User: What is the target, and where does the binder sit?

Reply: It is eukaryotic translation initiation factor 4E, the protein that recognizes the mRNA cap. The site is a largely hydrophobic surface formed by helices, strands and loops.

User: Here is the target: LSEETTPNPQPAEEEKTEPAPSQEVASPEQYIKHPLQNRWALWFFKNDKSKTWQANLRLISKFDTVEDFWALYNHIQLSSNLMPGCDYSLFKDGIEPMWEDEKNKRGGRWLITLNKQQRRSDLDLLCFDDVCGAVVNVRTKGDKIAIWTTECENRDAVTHIGRVYKERLGLPPKIVIGYQSHADTATKSGSTTKNRFVV
And the starting 75-residue minibinder: DEDEEDEEDEELEELLAELRNLRAQFRMLKLFFLALFSNYSPDTENSPSYQAFKKGMEKQKKKIDELKEKIKKKQ

In silico complex, binder last:
């Protein structure tokens, strides 16, 4: 009768590969991680009808550098490989990807429904503290993307964010995108949620 | 030969599906890029972090371009 649990098997030996003796091109920028202005969290939602909505939402990881973002991004499943009904959400640390969050409940989103990728554009970014996060909804009738902001009554910030994002996503000027408050979306009855702003 | 033709059509369809998938993924990446750098000053393009991120985006775009060339050769 043996019920001893063997501890983990070891690592009896360290993996010591001495890196090559310094190459030195010694600029700090060459090997220092590049910080982001905020810590961010990537969330995943999987629509499993046997679970509650909150149980379907998972934090994947947080990061605060460019390099840590790429390590995470390169490790997750492609959005196209997700079952319809799944979401990826990228939100500032401390903000959950739900409209009930204190930072979201008075805000809204610039919603873009996609059917075709356009061209890229470069544009000066303005400083927008109002941005809370970004959401991708994977859906059978077409994916949706959105930028969420914290306060829907901040007309100047909301419209500036919308214009910048429309241009940086490469949408043609004649395409109109709309901003919907989360409160309006939560109370909509059957039809479409009205847009508080358009750009 | 029809069997060979069907095999080529299947391979091409798989490549085209992969291209649509990579484009959708790249669109998500562009959205994340805009969110991550939304708080930067008007000189954001000059920051080391912005440039480092943009280089990673170019690497992802290169995957799409290479797939487009592979598809072109199969057509």
């Amino acid at each position: 009768l043996s019920e001893e649990t063997t501890p983990n098997p070891q690592p009896a030996e360290e993996e010591k590969t001495e890196p090559a003796p310094s190459q030195e091109v010694a600029s700090p920028e060459q090997y220092i991680k590049h910080p982001l202005q905020n810590r961010w969290a990537l969330w995943f939602f999987k629509n499993d009808k046997s679970k509650t909505w909150q149980a379907n939402l998972r934090l994947i990881s947080k990061f605060d550098t460019v390099e840590d973002f790429w390590a995470l991004y390169n490790h997750i499943q492609l959005s196209s490989n997700l079952m319809p009904g799944c979401d990826y959400s990228l939100f500032k640390d401390g903000i959950e990807p739900m409209w009930e969050d204190e930072k979201n409940k008075r805000g809204g989103r610039w919603l873009i429904t996609l059917n075709k990728q356009q061209r890229r554009s470069d544009l000066d970014l303005l400083c927008f503290d109002d941005v809370c996060g970004a959401v991708v909804n994977v859906r059978t009738k077409g994916d949706k993307i959105a930028i969420w902001t914290t306060e829907c009554e901040n007309r100047d910030a909301v419209t500036h964010i919308g214009r910048v994002y429309k241009e940086r996503l490469g949408l043609p000027p004649k395409i109109v995108i709309g901003y919907q408050s989360h409160a309006d979306t939560a109370t909509k009855s059957g039809s479409t949620t009205k847009n508080r702003f358009v750009v | 030969d029809e069997d060979e033709e069907d095999e080529e059509d299947e391979e091409l369809e798989e490549l085209l599906a992969e291209l649509r998938n990579l484009r959708a993924q790249f669109r998500m990446l562009k959205l994340f890029f805009l969110a991550l750098f939304s708080n930067y000053s008007p000189d954001t393009e000059n920051s080391p972090s912005y440039q480092a991120f943009k280089k990673g985006m170019e690497k992802q775009k290169k995957k799409i371009d290479e797939l487009k060339e592979k598809i072109k050769k199969k057509q």
What are your answers based on?

Reply: Every structure and binding outcome here comes from a computed model, with nothing measured. Each step is compared with the working design, the best so far. Mutations are in the binder, and the residues they touch are the target's.

User: In the binder's first helix, Q25 touches Y73 and L78 and hydrogen-bonds to S79, K30 grazes L169, and A35 rests on W40. Should I worry that Q25F, K30L and A35T will wreck binding?

Reply: No, they are predicted to enhance it, and this becomes the working design. F25 lies against Y73, I76, Q77, N81 and L82, and L30 meets L169. T35 adds L90, G133 and A134 and hydrogen-bonds to Y165. Fuller hydrophobic coverage probably helps, though no single mutation can be credited.

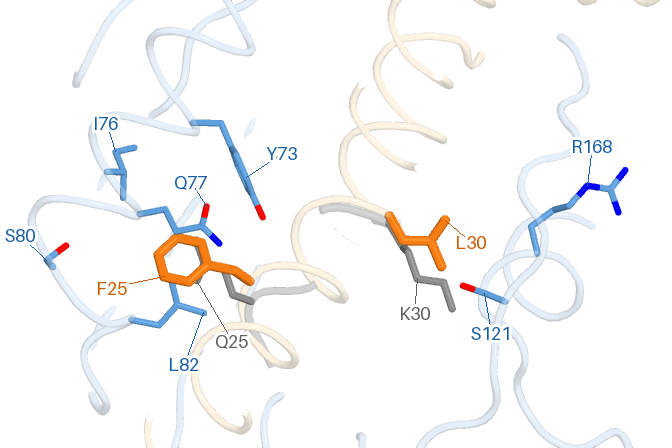
Q25F and K30L near target Y73, L82 and R168, with old side chains gray, new ones orange and target residues blue. Dashes in these pictures mark polar contacts in a single prediction; the text goes by what most predictions agree on, which may be fewer bonds.

User: L34 touches Y165, R168 and L169, loop residue N39 hydrogen-bonds to target N38, and S49 in the second helix contacts H34 and P35. Good or bad for binding: L34M, N39G and S49A?

Reply: Neither, by prediction, so the working design stays. M34 keeps leucine's neighbors, while G39 and A49 lose their hydrogen bonds, suggesting those bonds contribute little.

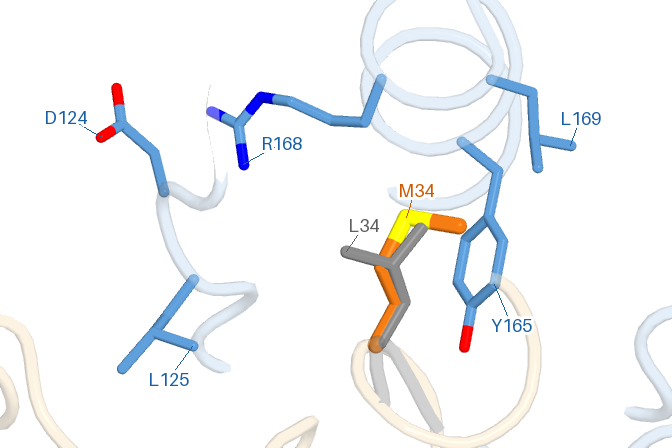
L34M beside target Y165, R168 and L169.

User: M28 sits against L82, Y88 and V136, F53 against V66, F69 and W70, and K54 against L123. What would you expect M28W, F53W and K54I to do to binding?

Reply: Probably weaken it greatly, so they are dropped. W28 reaches more strand residues, W53 keeps the same partners, and I54 loses contact. The binder shifts, and its N21 and F25 lose hydrogen bonds. The tryptophans may be too bulky for the original fit.

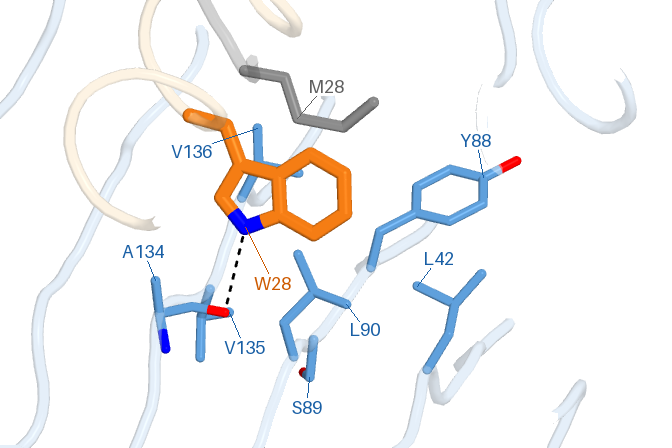
M28W among target L42, Y88, L90 and V136.

User: Y50 touches L125 and hydrogen-bonds to L123's backbone, L34 lies by Y165, R168 and L169, and S49 bonds to P35. Could L34W, S49V and Y50W damage binding?

Reply: Yes, binding is predicted to worsen, and the working design stands. W34 trades L169 for L123, D124 and L125, while V49 and W50 lose their hydrogen bonds. Crowding by two large rings near L125 is a possible cause.

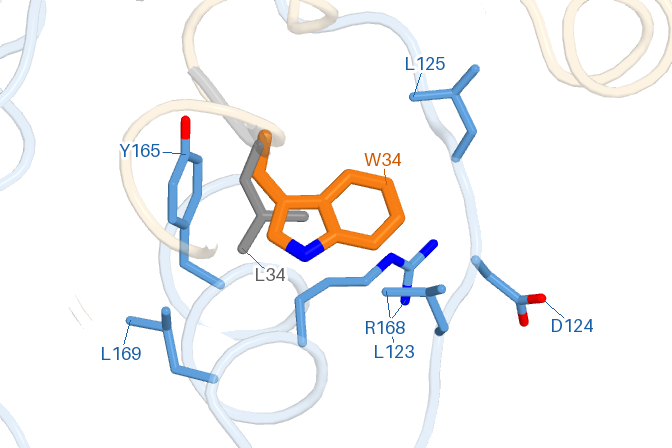
L34W near target L123, L125 and Y165.

User: L29 and F53 both touch F69 and W70, L29 also meets Y73, and P48 grazes H34. Are L29T, P48L and F53L good or bad?

Reply: Very bad in the model, so none is kept. T29 hydrogen-bonds to Y73 but loses F69, L53 keeps its partners, and L48 remains peripheral. This aromatic patch probably prefers more hydrophobic coverage than the smaller side chains provide.

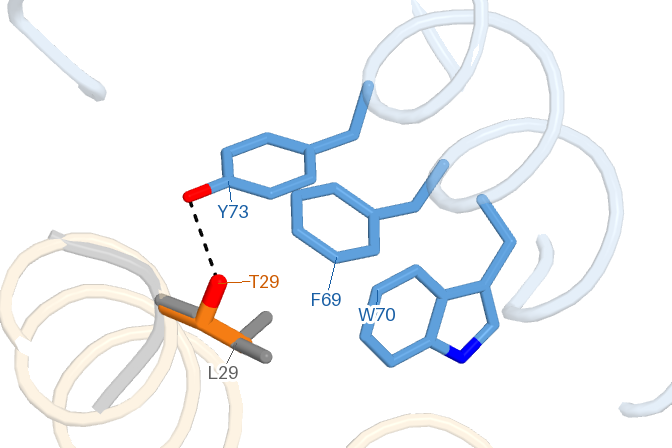
L29T beside target F69, W70 and Y73.

User: F25 spreads from Y73 to L82, L30 touches L169, and F37 contacts target L36 and L125. What do you expect from F25L, L30R and F37A?

Reply: Probably weaker binding, so we leave them out. R30 gains hydrogen bonds to the backbone of R168 and L169, but L25 loses I76 and N81, and A37 hardly reaches the target. Losing two rings seems to outweigh the new bonds.

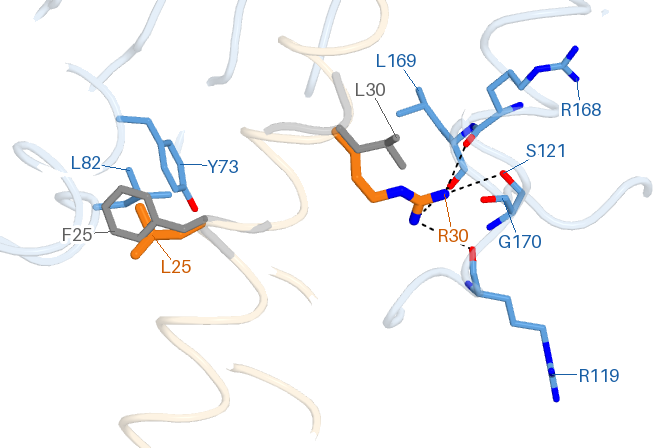
F25L and L30R near target Y73, L82, R168 and L169.

User: F33 touches L123, Y50 bonds to that residue's backbone, and K61 has no lasting contact. Should I be concerned about F33I, Y50F and K61M?

Reply: Yes, predicted binding falls sharply, and they are discarded. F50 lacks the hydroxyl for that bond but touches L123 and L125, I33 still meets L123, and M61 only brushes R120. These modest contact changes don't explain so large a loss.

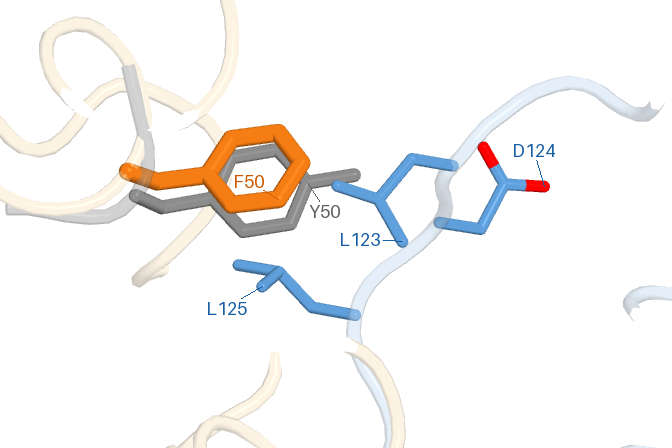
Y50F beside target L123, D124 and L125.

User: F25 covers Y73 and its neighbors, L29 touches F69, W70 and Y73, and F32 reaches L42, F69 and L90. Good or bad: F25D, L29F and F32Q?

Reply: Predicted to be very bad, so the working design is unchanged. The binder shifts, putting D25 near the like-charged D143 and F29 against A134, V136, I145 and I147, with Q32 barely engaged. Polar replacements for two phenylalanines probably remove hydrophobic anchors.

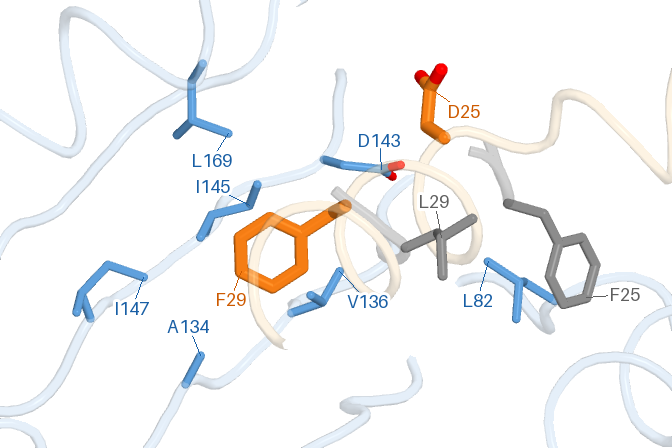
F25D and L29F near target D143, V136 and I145.

User: Loop residue S38 touches V131 and pairs backbones with F128, while F25 and F32 hold those same patches. How would F25P, F32Y and S38F affect binding?

Reply: They would probably weaken it severely, and are not adopted. The binder sits differently altogether, with P25 barely in contact, Y32 on L169 and F38 on target L36. Proline may disrupt the helix, and tyrosine's hydroxyl may suit the hydrophobic pocket poorly.

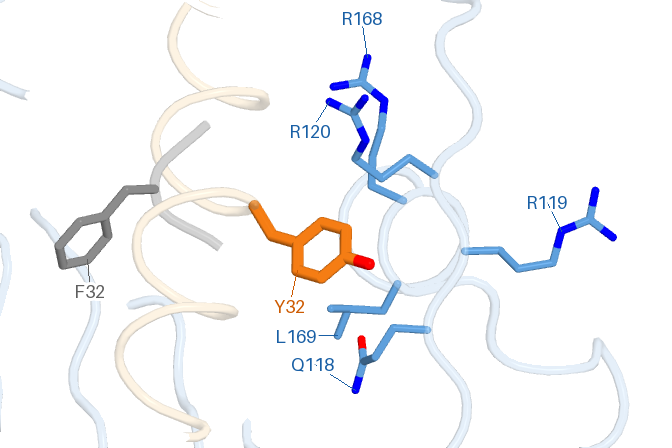
F32Y near target R120, R168 and L169, with the old binder laid onto the new pose.

User: E7 has no stable contact, N21 hydrogen-bonds to N81 and L82's backbone, and G56 grazes W70. Might E7P, N21D and G56N hurt binding?

Reply: Yes, it is predicted to worsen, so they are set aside. N56 meets W70, and P7 stays off the target. D21 keeps N81 but loses the L82 bond, perhaps because aspartate lacks asparagine's hydrogen-bond donor. Proline could also unsettle the helix.

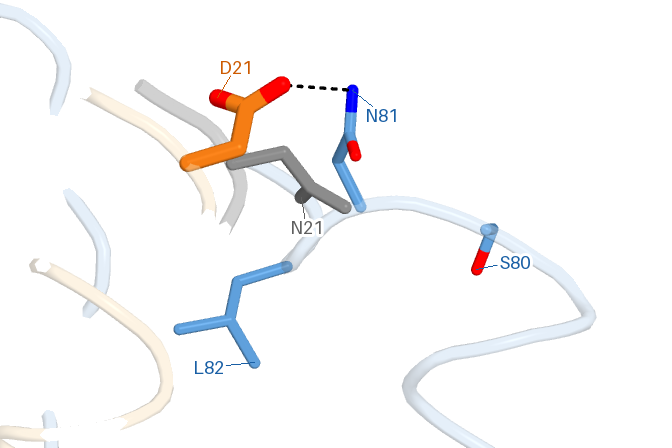
N21D beside target S80, N81 and L82.

User: L29 spans F69, W70 and Y73, L30 meets L169, and F37 touches target L36 and L125. Good or bad: L29A, L30M and F37W?

Reply: Bad, by prediction, and we keep the working design. A29 retains only Y73, while M30 and W37 make glancing contacts. Alanine is probably too short for the aromatic patch, and tryptophan's extra size brings no better packing.

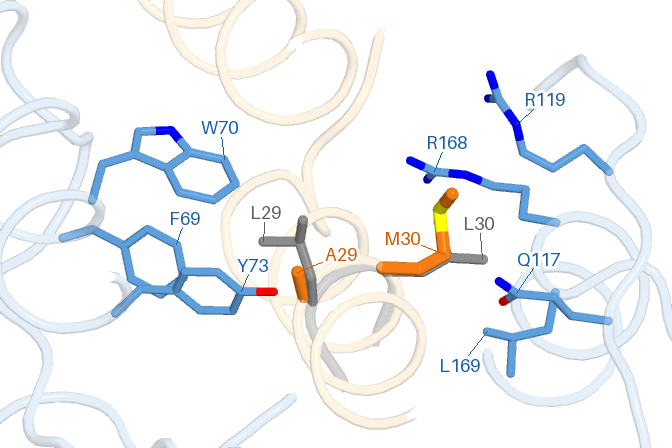
L30M and L29A near target L169, F69, W70 and Y73.

User: L30 rests on L169, S41 grazes C127, and Y50 bonds to L123. What should L30V, S41P and Y50F do to binding, if anything?

Reply: Probably nothing, so the working design stays. V30 and P41 only skim the target, and F50 keeps L125 without the hydrogen bond. That bond looks dispensable, which suggests Y50F alone does not account for the earlier large loss.

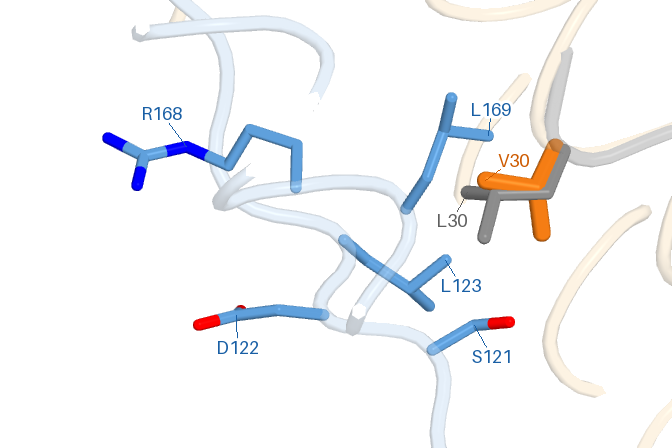
L30V near target L123, R168 and L169.

User: L31 touches A134, I145, I147 and Y165, T35 sits by W40 and bonds to Y165, and L29 covers the aromatic patch. Should L29A, L31V and T35A worry me?

Reply: Yes, modeled binding worsens, and they are not retained. A29 keeps only Y73, V31 only I145 and I147, and A35 only W40. Shortening all three probably leaves gaps, and it removes the threonine's bonds to Y165.

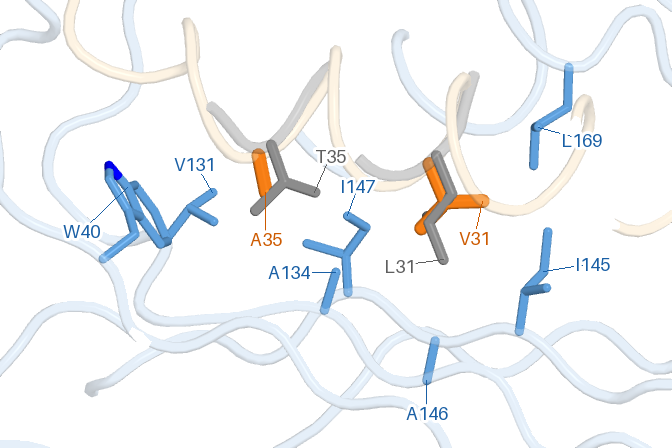
L31V and T35A near target W40, A134, I145 and I147.

User: F32 reaches L42, F69 and L90, F37 touches target L36 and L125, and S38 lies by F128 and V131. Good or bad: F32A, F37Y and S38R?

Reply: Very bad in the prediction, so these are dropped. A32 touches only F69, and Y37 barely engages. R38 hydrogen-bonds to target N38 but approaches the positively charged K92. An emptied pocket and charge repulsion may both contribute.

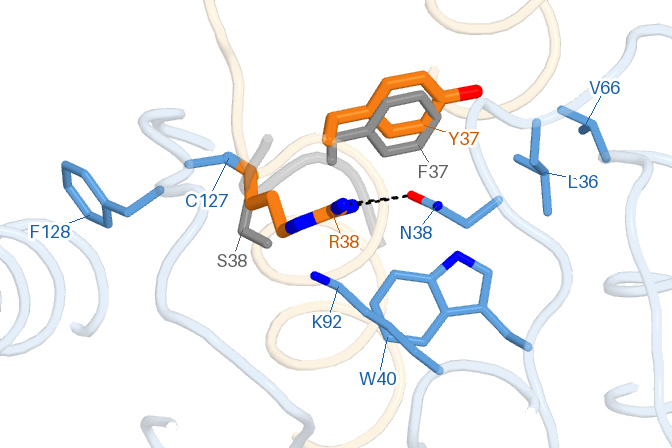
S38R and F37Y near target L36, N38, K92 and F128.

User: R23 has no regular contact, binder L36 touches W40, F63, F69 and L90, and A52 meets H34. What would R23E, L36I and A52L do to binding?

Reply: Probably strengthen it, and this becomes the working design. I36 keeps those partners and adds target L36, L52 adds V66, and E23 only brushes Q117. Binder N39 also hydrogen-bonds to D129. Slightly wider hydrophobic coverage is a plausible reason, though the mutations' effects can't be separated.

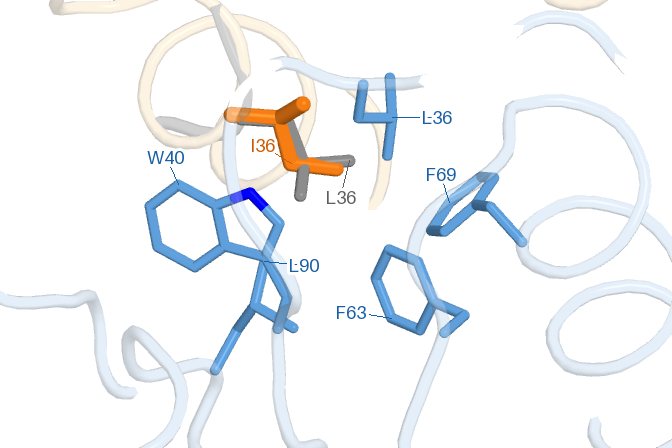
L36I among target L36, W40, F63, F69 and L90.

User: L22 grazes Q77, L31 touches A134, I145, I147 and Y165, and F32 now contacts L42 and L90. Could L22K, L31M and F32S spoil binding?

Reply: Yes, it is predicted to drop steeply, so the working design stands. K22 remains peripheral, M31 exchanges A134 for L169, and S32 touches only F69. Small, polar serine probably leaves the pocket unfilled.

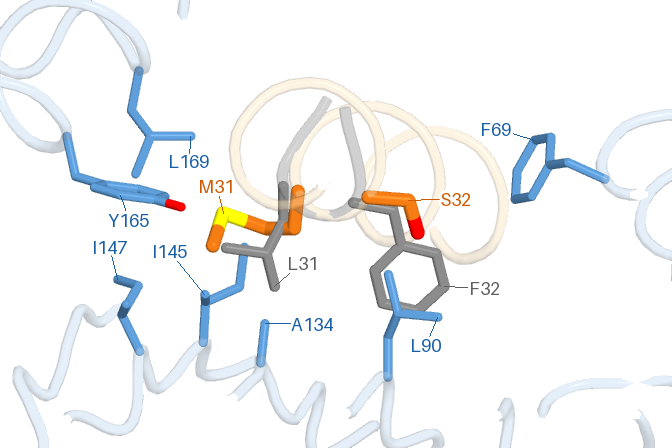
L31M and F32S near target F69, L90, I145 and I147.

User: Which design comes out best, and what does this target want?

Reply: The best carries Q25F, K30L, A35T, R23E, L36I and A52L, and is predicted to bind far better than the start, with a confidently modeled interface.

Its sequence is: DEDEEDEEDEELEELLAELRNLEAFFRMLLLFFLTIFSNYSPDTENSPSYQLFKKGMEKQKKKIDELKEKIKKKQ

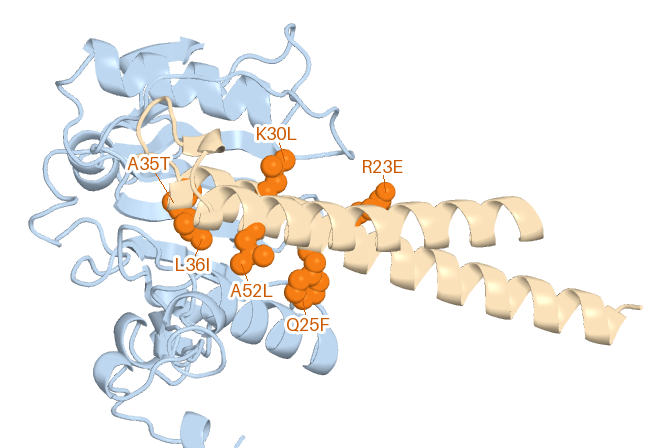
The whole final complex, with the target pale blue, the binder pale orange and side chains that differ from the start as orange spheres.

The predictions favor a closely fitted hydrophobic face on the binder's first helix. That means phenylalanine at 25 by target Y73 and L82, methionine at 28 by Y88, leucine at 29 on F69 and W70, leucine at 31 on I145 and I147, and isoleucine at 36 by W40 and F63. Phenylalanine at 32, facing L42 and L90, looks especially important, since every step replacing it fares far worse, although always alongside other mutations.

They also favor threonine at 35 bonding to target Y165, asparagine at 21 bonding to N81 and L82, phenylalanine at 37, and a small residue at 38 beside F128. On the second helix, binder L52 and F53 cover target V66, with F53 extending to F69 and W70. Binder positions 30, 39, 41, 49 and 50 appear to tolerate some change.

The predictions argue against shrinking the central hydrophobic side chains or making them polar, crowding the interface with tryptophan, putting proline inside the first helix, and placing like charges near target D143 or K92.